# Fitting an antibody to a leucine-rich repeat protein

The starting design is an antibody Fv set against a leucine-rich repeat domain-containing protein from *Eggerthia catenaformis*.

Target: MGTKAFTGESTIIGLRLADTITTVEENSFAENKNLKIFIAGKGLSELKNYSLYHSLELKEIYLNKDLRKIGAQSFVWCSSLEKVVIPGKTTDVHTAAFYNCSDMVNVYGVKGSSAEKAANYNKIPFREL

Starting design: VH: QVQLVQSGAEVKKPGASVKVSCKASGYTFTDSIISWVRQAPGQGLEWMGWINTSGGATSYNQKLQGRVTMTTDTSTSTAYMELRSLRSDDTAVYYCARGQGYDPTILAYWGQGTLVTVSS VL: DIVMTQSPDSLAVSLGERATINCKSSQSLLRKTRGRNFLTWYQQKPGQPPKLLIYWASTRASGVPDRFSGSGSGTDFTLTISSLQAEDVAVYYCQSDYEPPLTFGQGTKLEIK

Predicted structure:
Amino acid sequence: MGTKAFTGESTIIGLRLADTITTVEENSFAENKNLKIFIAGKGLSELKNYSLYHSLELKEIYLNKDLRKIGAQSFVWCSSLEKVVIPGKTTDVHTAAFYNCSDMVNVYGVKGSSAEKAANYNKIPFREL
Amino acid sequence: QVQLVQSGAEVKKPGASVKVSCKASGYTFTDSIISWVRQAPGQGLEWMGWINTSGGATSYNQKLQGRVTMTTDTSTSTAYMELRSLRSDDTAVYYCARGQGYDPTILAYWGQGTLVTVSS
Amino acid sequence: DIVMTQSPDSLAVSLGERATINCKSSQSLLRKTRGRNFLTWYQQKPGQPPKLLIYWASTRASGVPDRFSGSGSGTDFTLTISSLQAEDVAVYYCQSDYEPPLTFGQGTKLEIK
């Protein structure tokens, strides 16, 4: 783990990934049922399909600008999700990334990006950074 | 064509374990989630859980109380469900199923079912 | 867990007549984001696995005849067979796919009167 990471199998409310972590797999947070805030490290390049799914308490997600991909249904059943910050202009956001996601979510990103297109396709409010 | 072909029927005694296989074909095995659903004779459907075939992550129905383990072998495109500490009320047909597209909950493709009989 | 309750438990309908099966969920299955109801219907004939009929409450799966339709929203849903055929004898299940765990109604057995 990197020097900025909290990794938890328990009641962690906020998590910042180590800068050495490049991929988030599906089960990374299954044991962190209280997780409310997720912060990507600098090395994160991909959120795979279903990567943050079923994170029922997760409210805020802060991604890095170099993130390459957000897979299909990455945020499915994140029923408390309010904010997803996608600062990368070239991040490839699958149109199904927000399928069956919270009704409260807002996407913050770069105008003209794949993030804006995915948000609009899903009728999720988009807010320009 | 998506196909799910399951292993054959099993007869077990109480306290034993059973491991049912589900071989997938007609799609990229690691692109989807496999669910397991069972049906006791004359009864309705009970979702047992699922496994993400790309990383092996699982989500189980808590009613099974930690008796179930789901695994995959990506080299053979096969999913497995093992149910331990069998009881007579575990007698059922066990199905594997795959979702439609990226939605693992809209169960579009089903295996033929595997009857597991638990009797003394 | 979301409890799915079907009514009736069984019904008998004459060939060519309308069959109606109701499903009620213990909480709303509607996601406001796309206006979708996460409710699925399956048909299960004797000795066969379930077959997907309808998803998102009202969308027919590929190959499902026009006589099958789904309606409803929120907590109250209906499966309708407009003109019953002999091959429609089956047990019908509704399922919540709103969130895990996936839960099914108890089933409705449909017979020819």

Numbering runs sequentially along each chain. Heavy-chain loops (CDR-H1 to H3) meet target Glu26, Tyr50, Tyr53, Trp77 and Tyr99, while light-chain loops (CDR-L1 to L3) reach from target His54 and Trp77 past Asn100 to Asn122. All structures and outcomes here are computed, with no experimental check. The parent is the best design so far.

## Design 1

Q: Would heavy-chain Asn52→Phe with light-chain Phe38→Leu and Pro100→Asp tighten or loosen the predicted grip?

A: Neither, likely. Phe52 (CDR-H2) trades a hydrogen bond to target Glu26 for broader packing, and Asp100 (CDR-L3) bonds to target Tyr53 and His54. Leu38 (CDR-L1) largely loses target Tyr99 and Asn100, so gains and losses may cancel.

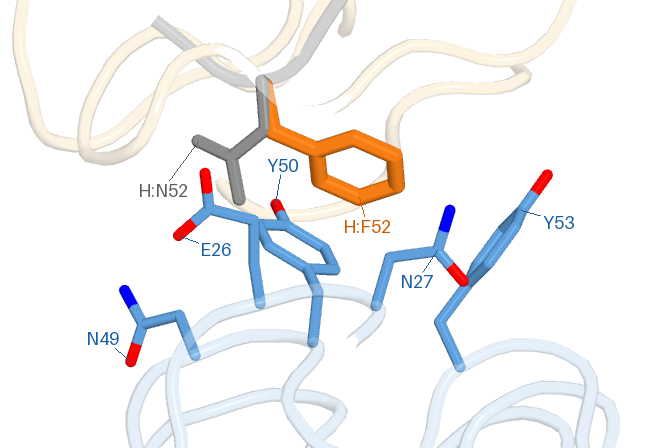
Heavy-chain Asn52→Phe near target Glu26, Tyr50 and Tyr53, with the old side chain gray, the new orange and target residues blue. Only one of the repeated predictions is pictured each time, with dashes for its possible hydrogen bonds; the text goes by what most predictions agree on, which may be fewer bonds.

## Design 2

Q: Is light-chain Phe38→Tyr expected to enhance or reduce affinity?

A: Expected to reduce it. Phe38 rests on target Tyr99 and Asn100. With just a hydroxyl added, no reliable pose emerges, and the contacts do not reveal why.

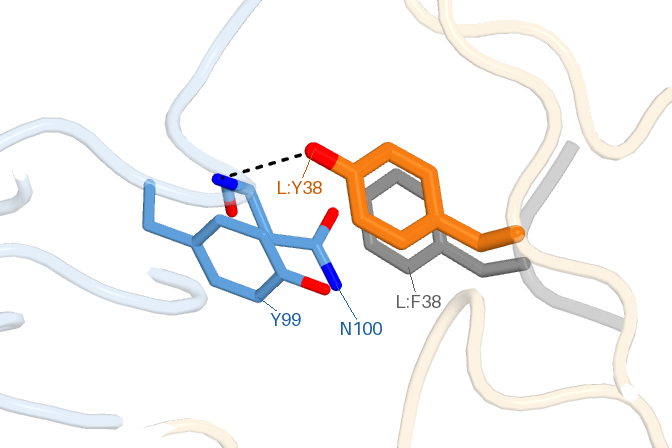
Light-chain Phe38→Tyr beside target Tyr99 and Asn100.

## Design 3

Q: Does heavy-chain Pro104→Ile make the modelled association less stable?

A: No, it becomes far more stable. In CDR-H3, proline touches only target Tyr50, whereas isoleucine also reaches Tyr53 and Trp77. Its branched hydrocarbon probably fills this aromatic patch better. This becomes the parent.

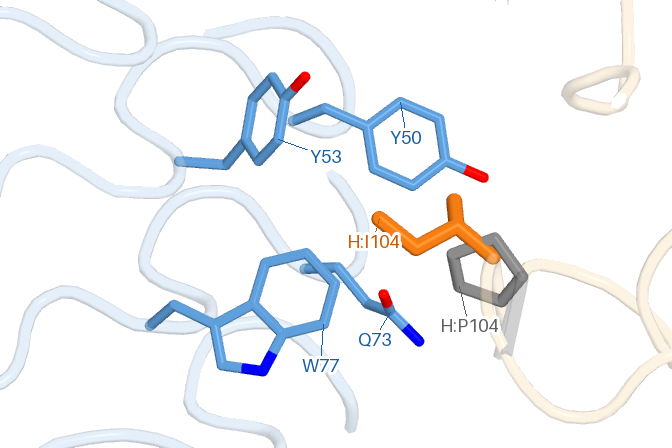
Heavy-chain Pro104→Ile among target Tyr50, Tyr53 and Trp77.

## Design 4

Q: Claim: heavy-chain Tyr102→Phe and Thr105→Glu with light-chain Arg31→His improve predicted binding. Agree or disagree?

A: Disagree; it is far worse, with no dependable pose. In the parent, CDR-H3 Tyr102 contacts target Tyr50 and Ala72, Thr105 lies against target Trp77, and CDR-L1 Arg31 bonds to target Asn100. Any of the substitutions could be responsible.

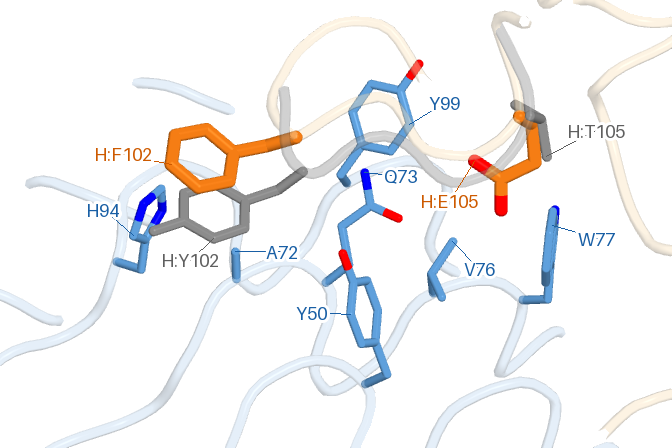
Heavy-chain Tyr102→Phe and Thr105→Glu, overlaid on the parent's pose near target Tyr50, Ala72 and Trp77.

## Design 5

Q: Would heavy-chain Ser54→Asn with light-chain Arg31→Lys and Tyr98→Asn make the binder better?

A: Probably not; it looks far worse, and its placement is uncertain. The parent hydrogen-bonds through Ser54 (CDR-H2) to target Glu26, through Arg31 to target Asn100, and through Tyr98's backbone (CDR-L3) to target Trp77 and Asn100. Lysine preserves the charge at 31, but the effects cannot be separated.

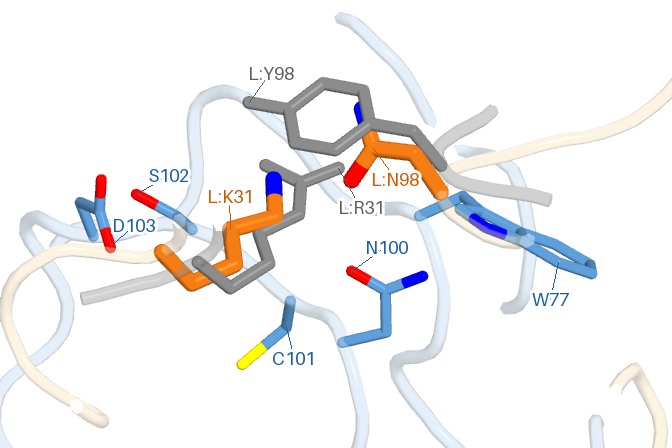
Light-chain Arg31→Lys and Tyr98→Asn near target Trp77, Asn100 and Asp103.

## Design 6

Q: My colleague expects light-chain Arg34→Gly to weaken binding. Is that so?

A: No, predicted binding is stronger. Arg34 (CDR-L1) contacts target Tyr121 and Asn122; glycine instead bonds backbone to backbone with Asn122. Light-chain Arg31 and Thr33 also gain target Ser102, suggesting that glycine's flexibility lets the loop settle. This is the new parent.

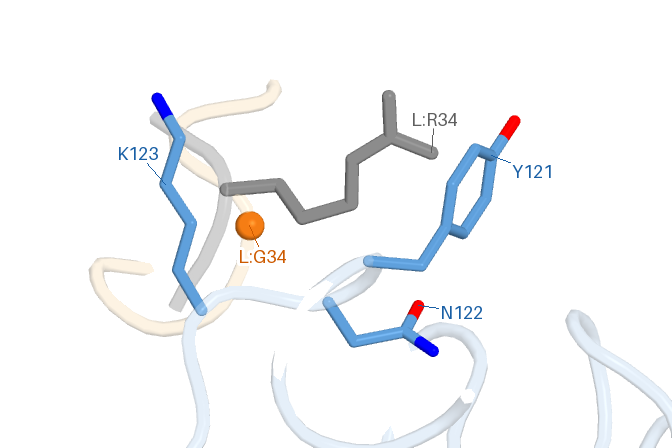
Light-chain Arg34→Gly beside target Tyr121 and Asn122.

## Design 7

Q: Would heavy-chain Asp103→His and Ile104→Gln with light-chain Glu99→Ile tighten or loosen the predicted grip?

A: Loosen it greatly. The pose shifts, and His103 (CDR-H3) retains a hydrogen bond to target Gln73 but not Tyr99. Gln104 bonds to target Tyr50 but loses Tyr53 and Trp77, plausibly because an amide suits the aromatic patch poorly. Position 99 (CDR-L3) only grazes target Trp77 either way.

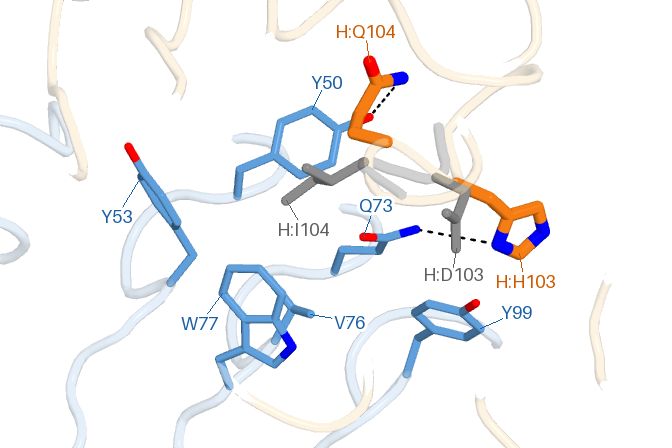
Heavy-chain Ile104→Gln and Asp103→His near target Tyr50, Gln73 and Tyr99.

## Design 8

Q: Is light-chain Arg31→Ile expected to enhance or reduce affinity?

A: Expected to reduce it sharply, leaving no trustworthy pose. Arg31 hydrogen-bonds to target Asn100, touches Ser102 and forms a salt bridge with Asp103. Isoleucine offers neither the charge nor the side-chain donors that this polar stretch appears to need.

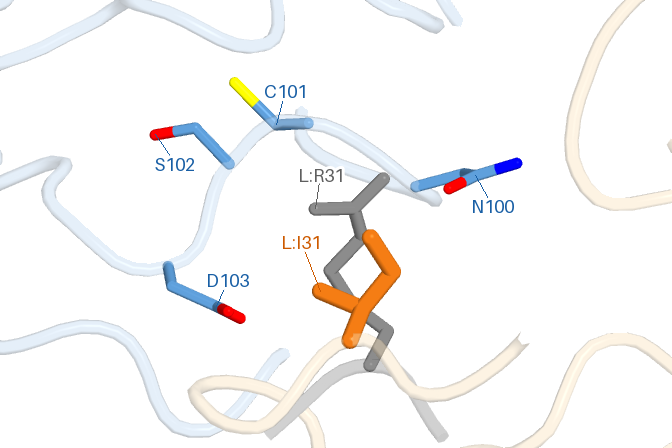
Light-chain Arg31→Ile beside target Asn100, Ser102 and Asp103.

## Design 9

Q: Does light-chain Phe38→Tyr make the current parent's modelled association less stable?

A: No, stability is about the same. Tyrosine keeps the packing on target Tyr99 and Asn100 and adds a hydrogen bond to Asn100's backbone. The contrast with Design 2 suggests that tolerance depends on the surrounding sequence.

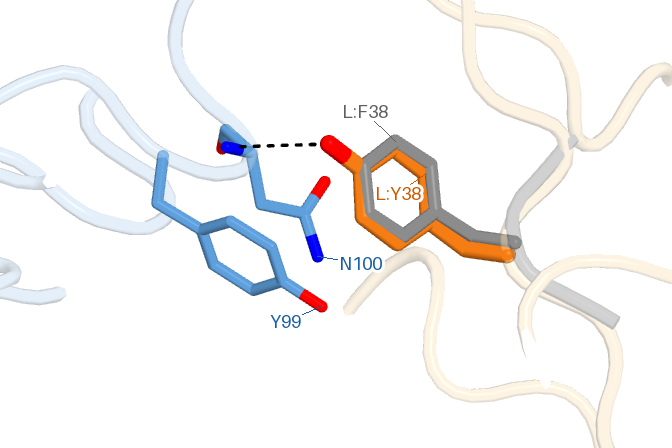
Light-chain Phe38→Tyr against target Tyr99 and Asn100.

## Design 10

Q: Claim: heavy-chain Ile33→His improves predicted binding. Agree or disagree?

A: Disagree; it is about equal. Both residues lean on target Tyr50 from CDR-H1. Histidine adds a hydrogen bond to target Glu26, perhaps offset as heavy-chain Asp103 loses its bond to target Gln73.

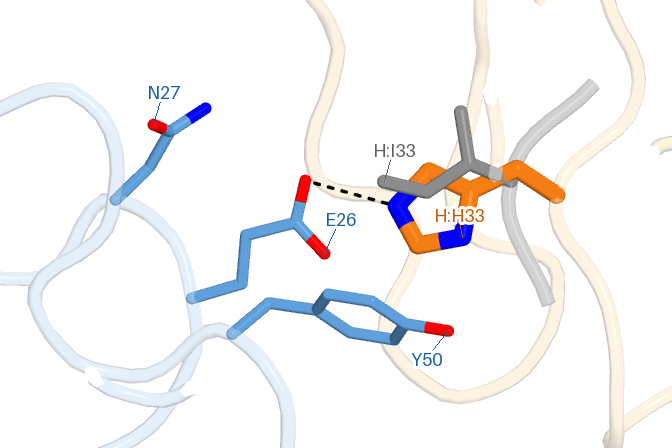
Heavy-chain Ile33→His near target Glu26 and Tyr50.

## Design 11

Q: Would heavy-chain Ile104→Ser make the binder better?

A: Probably not; it looks far worse. Serine only brushes target Tyr50 and Gln73, losing Tyr53 and Trp77, and heavy-chain Asp103 drops its hydrogen bonds. This lone substitution supports a need for nonpolar bulk at 104.

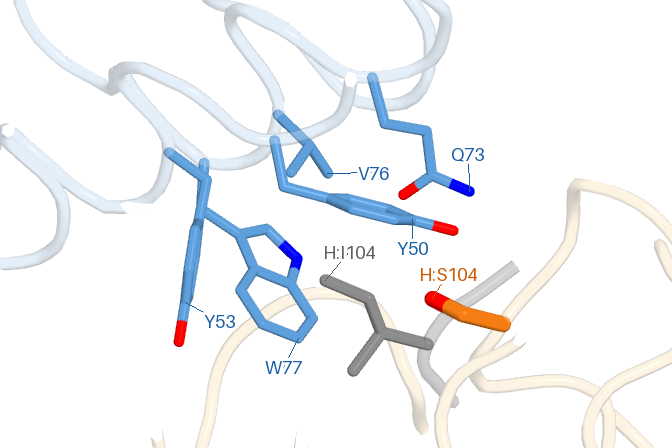
Heavy-chain Ile104→Ser among target Tyr50, Tyr53 and Trp77.

## Design 12

Q: My colleague expects heavy-chain Ile33→His and Ile106→Arg with light-chain Lys32→Arg to weaken binding. Is that so?

A: No, predicted binding is stronger. Ile106 (CDR-H3) hardly reaches target Tyr99, but the longer arginine hydrogen-bonds to it, while heavy-chain Asp103 loses its bonds to target Gln73 and Tyr99. His33 still meets target Tyr50, and Arg32 (CDR-L1) keeps lysine's contacts with target Asp103. His33 alone was neutral, which points toward the arginines without isolating either. All three carry into the new parent.

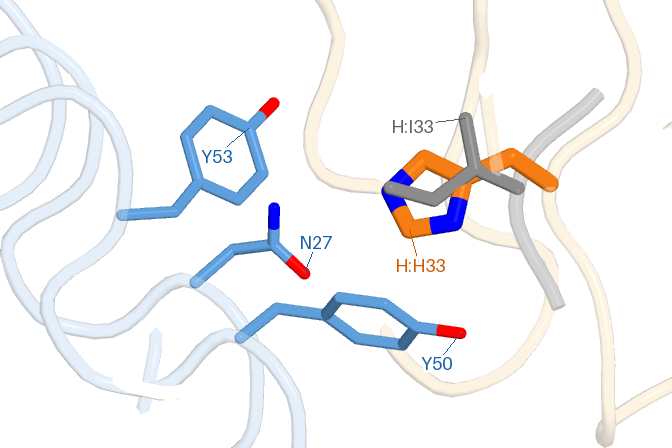
Heavy-chain Ile33→His near target Asn27, Tyr50 and Tyr53.

## Design 13

Q: Would heavy-chain Asp103→Ser and Ile104→Ser with light-chain Arg32→Glu tighten or loosen the predicted grip?

A: Loosen it greatly, with no credible pose. Heavy-chain Asp103 makes little contact in the parent, but Ser104 alone already proved costly. Glu32 may also be repelled by target Asp103, where arginine sat.

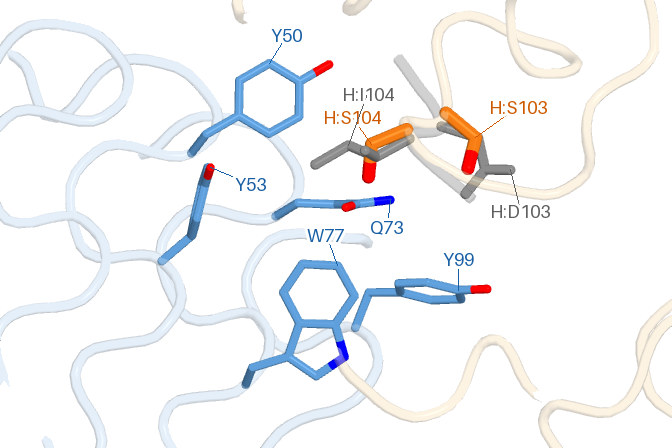
Heavy-chain Ile104→Ser and Asp103→Ser, overlaid on the parent's pose near target Tyr50, Trp77 and Tyr99.

## Design 14

Q: Are heavy-chain Asp31→Tyr and Gly56→Asp with light-chain Asp97→Asn expected to enhance or reduce affinity?

A: Expected to reduce it sharply. Positions 31 (CDR-H1) and 56 (CDR-H2) lose faint contacts with target Tyr50 and Lys4, while Asn97 (CDR-L3) keeps the backbone bond to target Asn100. Heavy-chain Trp50 and Ser59 lose bonds to target Tyr53 and Glu31, but others form, so the large drop is poorly explained.

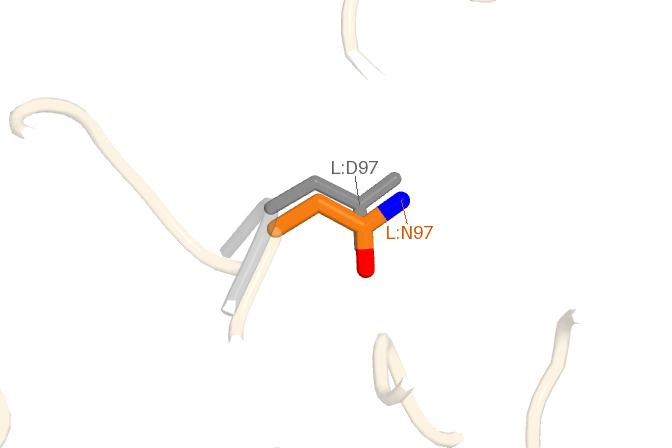
Light-chain Asp97→Asn, with no target residue near enough to draw.

## Design 15

Q: Does heavy-chain Ile104→Leu make the modelled association less stable?

A: No, stability is about the same. Leucine loses target Tyr53 but still covers Tyr50 and Trp77, so similar nonpolar bulk seems sufficient.

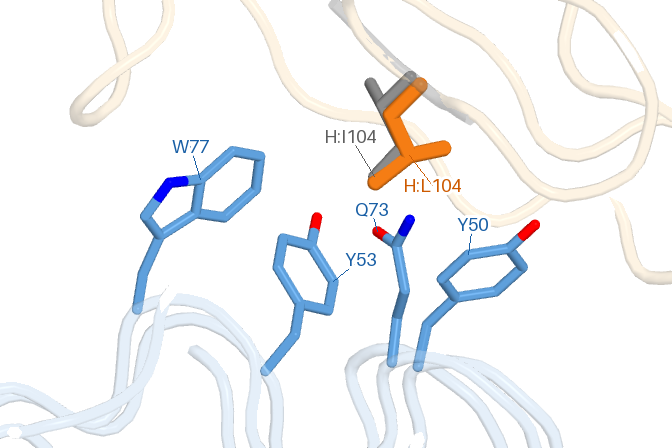
Heavy-chain Ile104→Leu among target Tyr50, Tyr53 and Trp77.

## Design 16

Q: Claim: light-chain Gly35→Asn improves predicted binding. Agree or disagree?

A: Disagree; it is about equal. From CDR-L1, asparagine rests against target Lys123, which glycine scarcely reaches. Contact with a flexible lysine probably adds little.

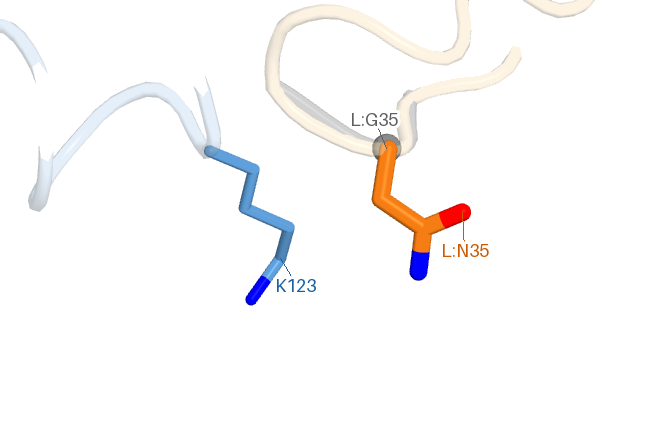
Light-chain Gly35→Asn beside target Lys123.

## What the target wants

Design 12 is the overall best, with a confidently modelled interface and far better predicted binding than the start. It carries heavy-chain Ile33→His, Pro104→Ile and Ile106→Arg, plus light-chain Lys32→Arg and Arg34→Gly.

Final design: VH: QVQLVQSGAEVKKPGASVKVSCKASGYTFTDSHISWVRQAPGQGLEWMGWINTSGGATSYNQKLQGRVTMTTDTSTSTAYMELRSLRSDDTAVYYCARGQGYDITRLAYWGQGTLVTVSS VL: DIVMTQSPDSLAVSLGERATINCKSSQSLLRRTGGRNFLTWYQQKPGQPPKLLIYWASTRASGVPDRFSGSGSGTDFTLTISSLQAEDVAVYYCQSDYEPPLTFGQGTKLEIK

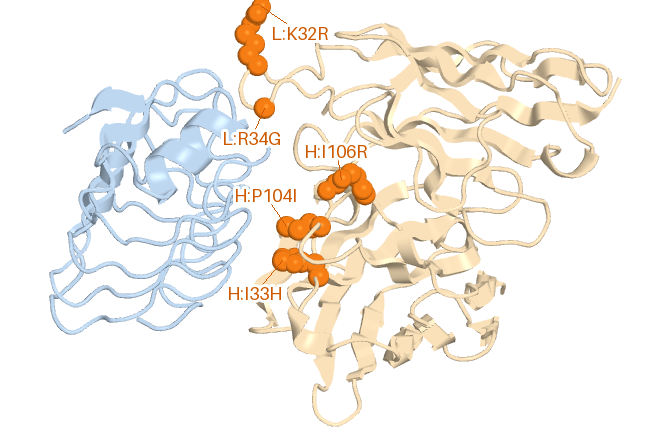
The final complex, with the target pale blue, the binder pale orange and substituted side chains as orange spheres.

The predictions favor isoleucine or leucine at heavy-chain 104, against target Tyr50 and Trp77. Along target Asn100 to Asp103 they favor arginine at light-chain 31, and beside target Asn122, glycine at light-chain 34. Heavy-chain Arg106 and light-chain Arg32 are supported only as part of a combination. Heavy-chain Trp50 and Tyr102 and light-chain Phe38, Trp56 and Tyr98 persist as an aromatic frame, though their individual contributions are not established.

The predictions argue against polar side chains at heavy-chain 104 and against replacing light-chain Arg31. An extra hydrogen bond alone, as from heavy-chain His33 or light-chain Tyr38, brings no predicted gain.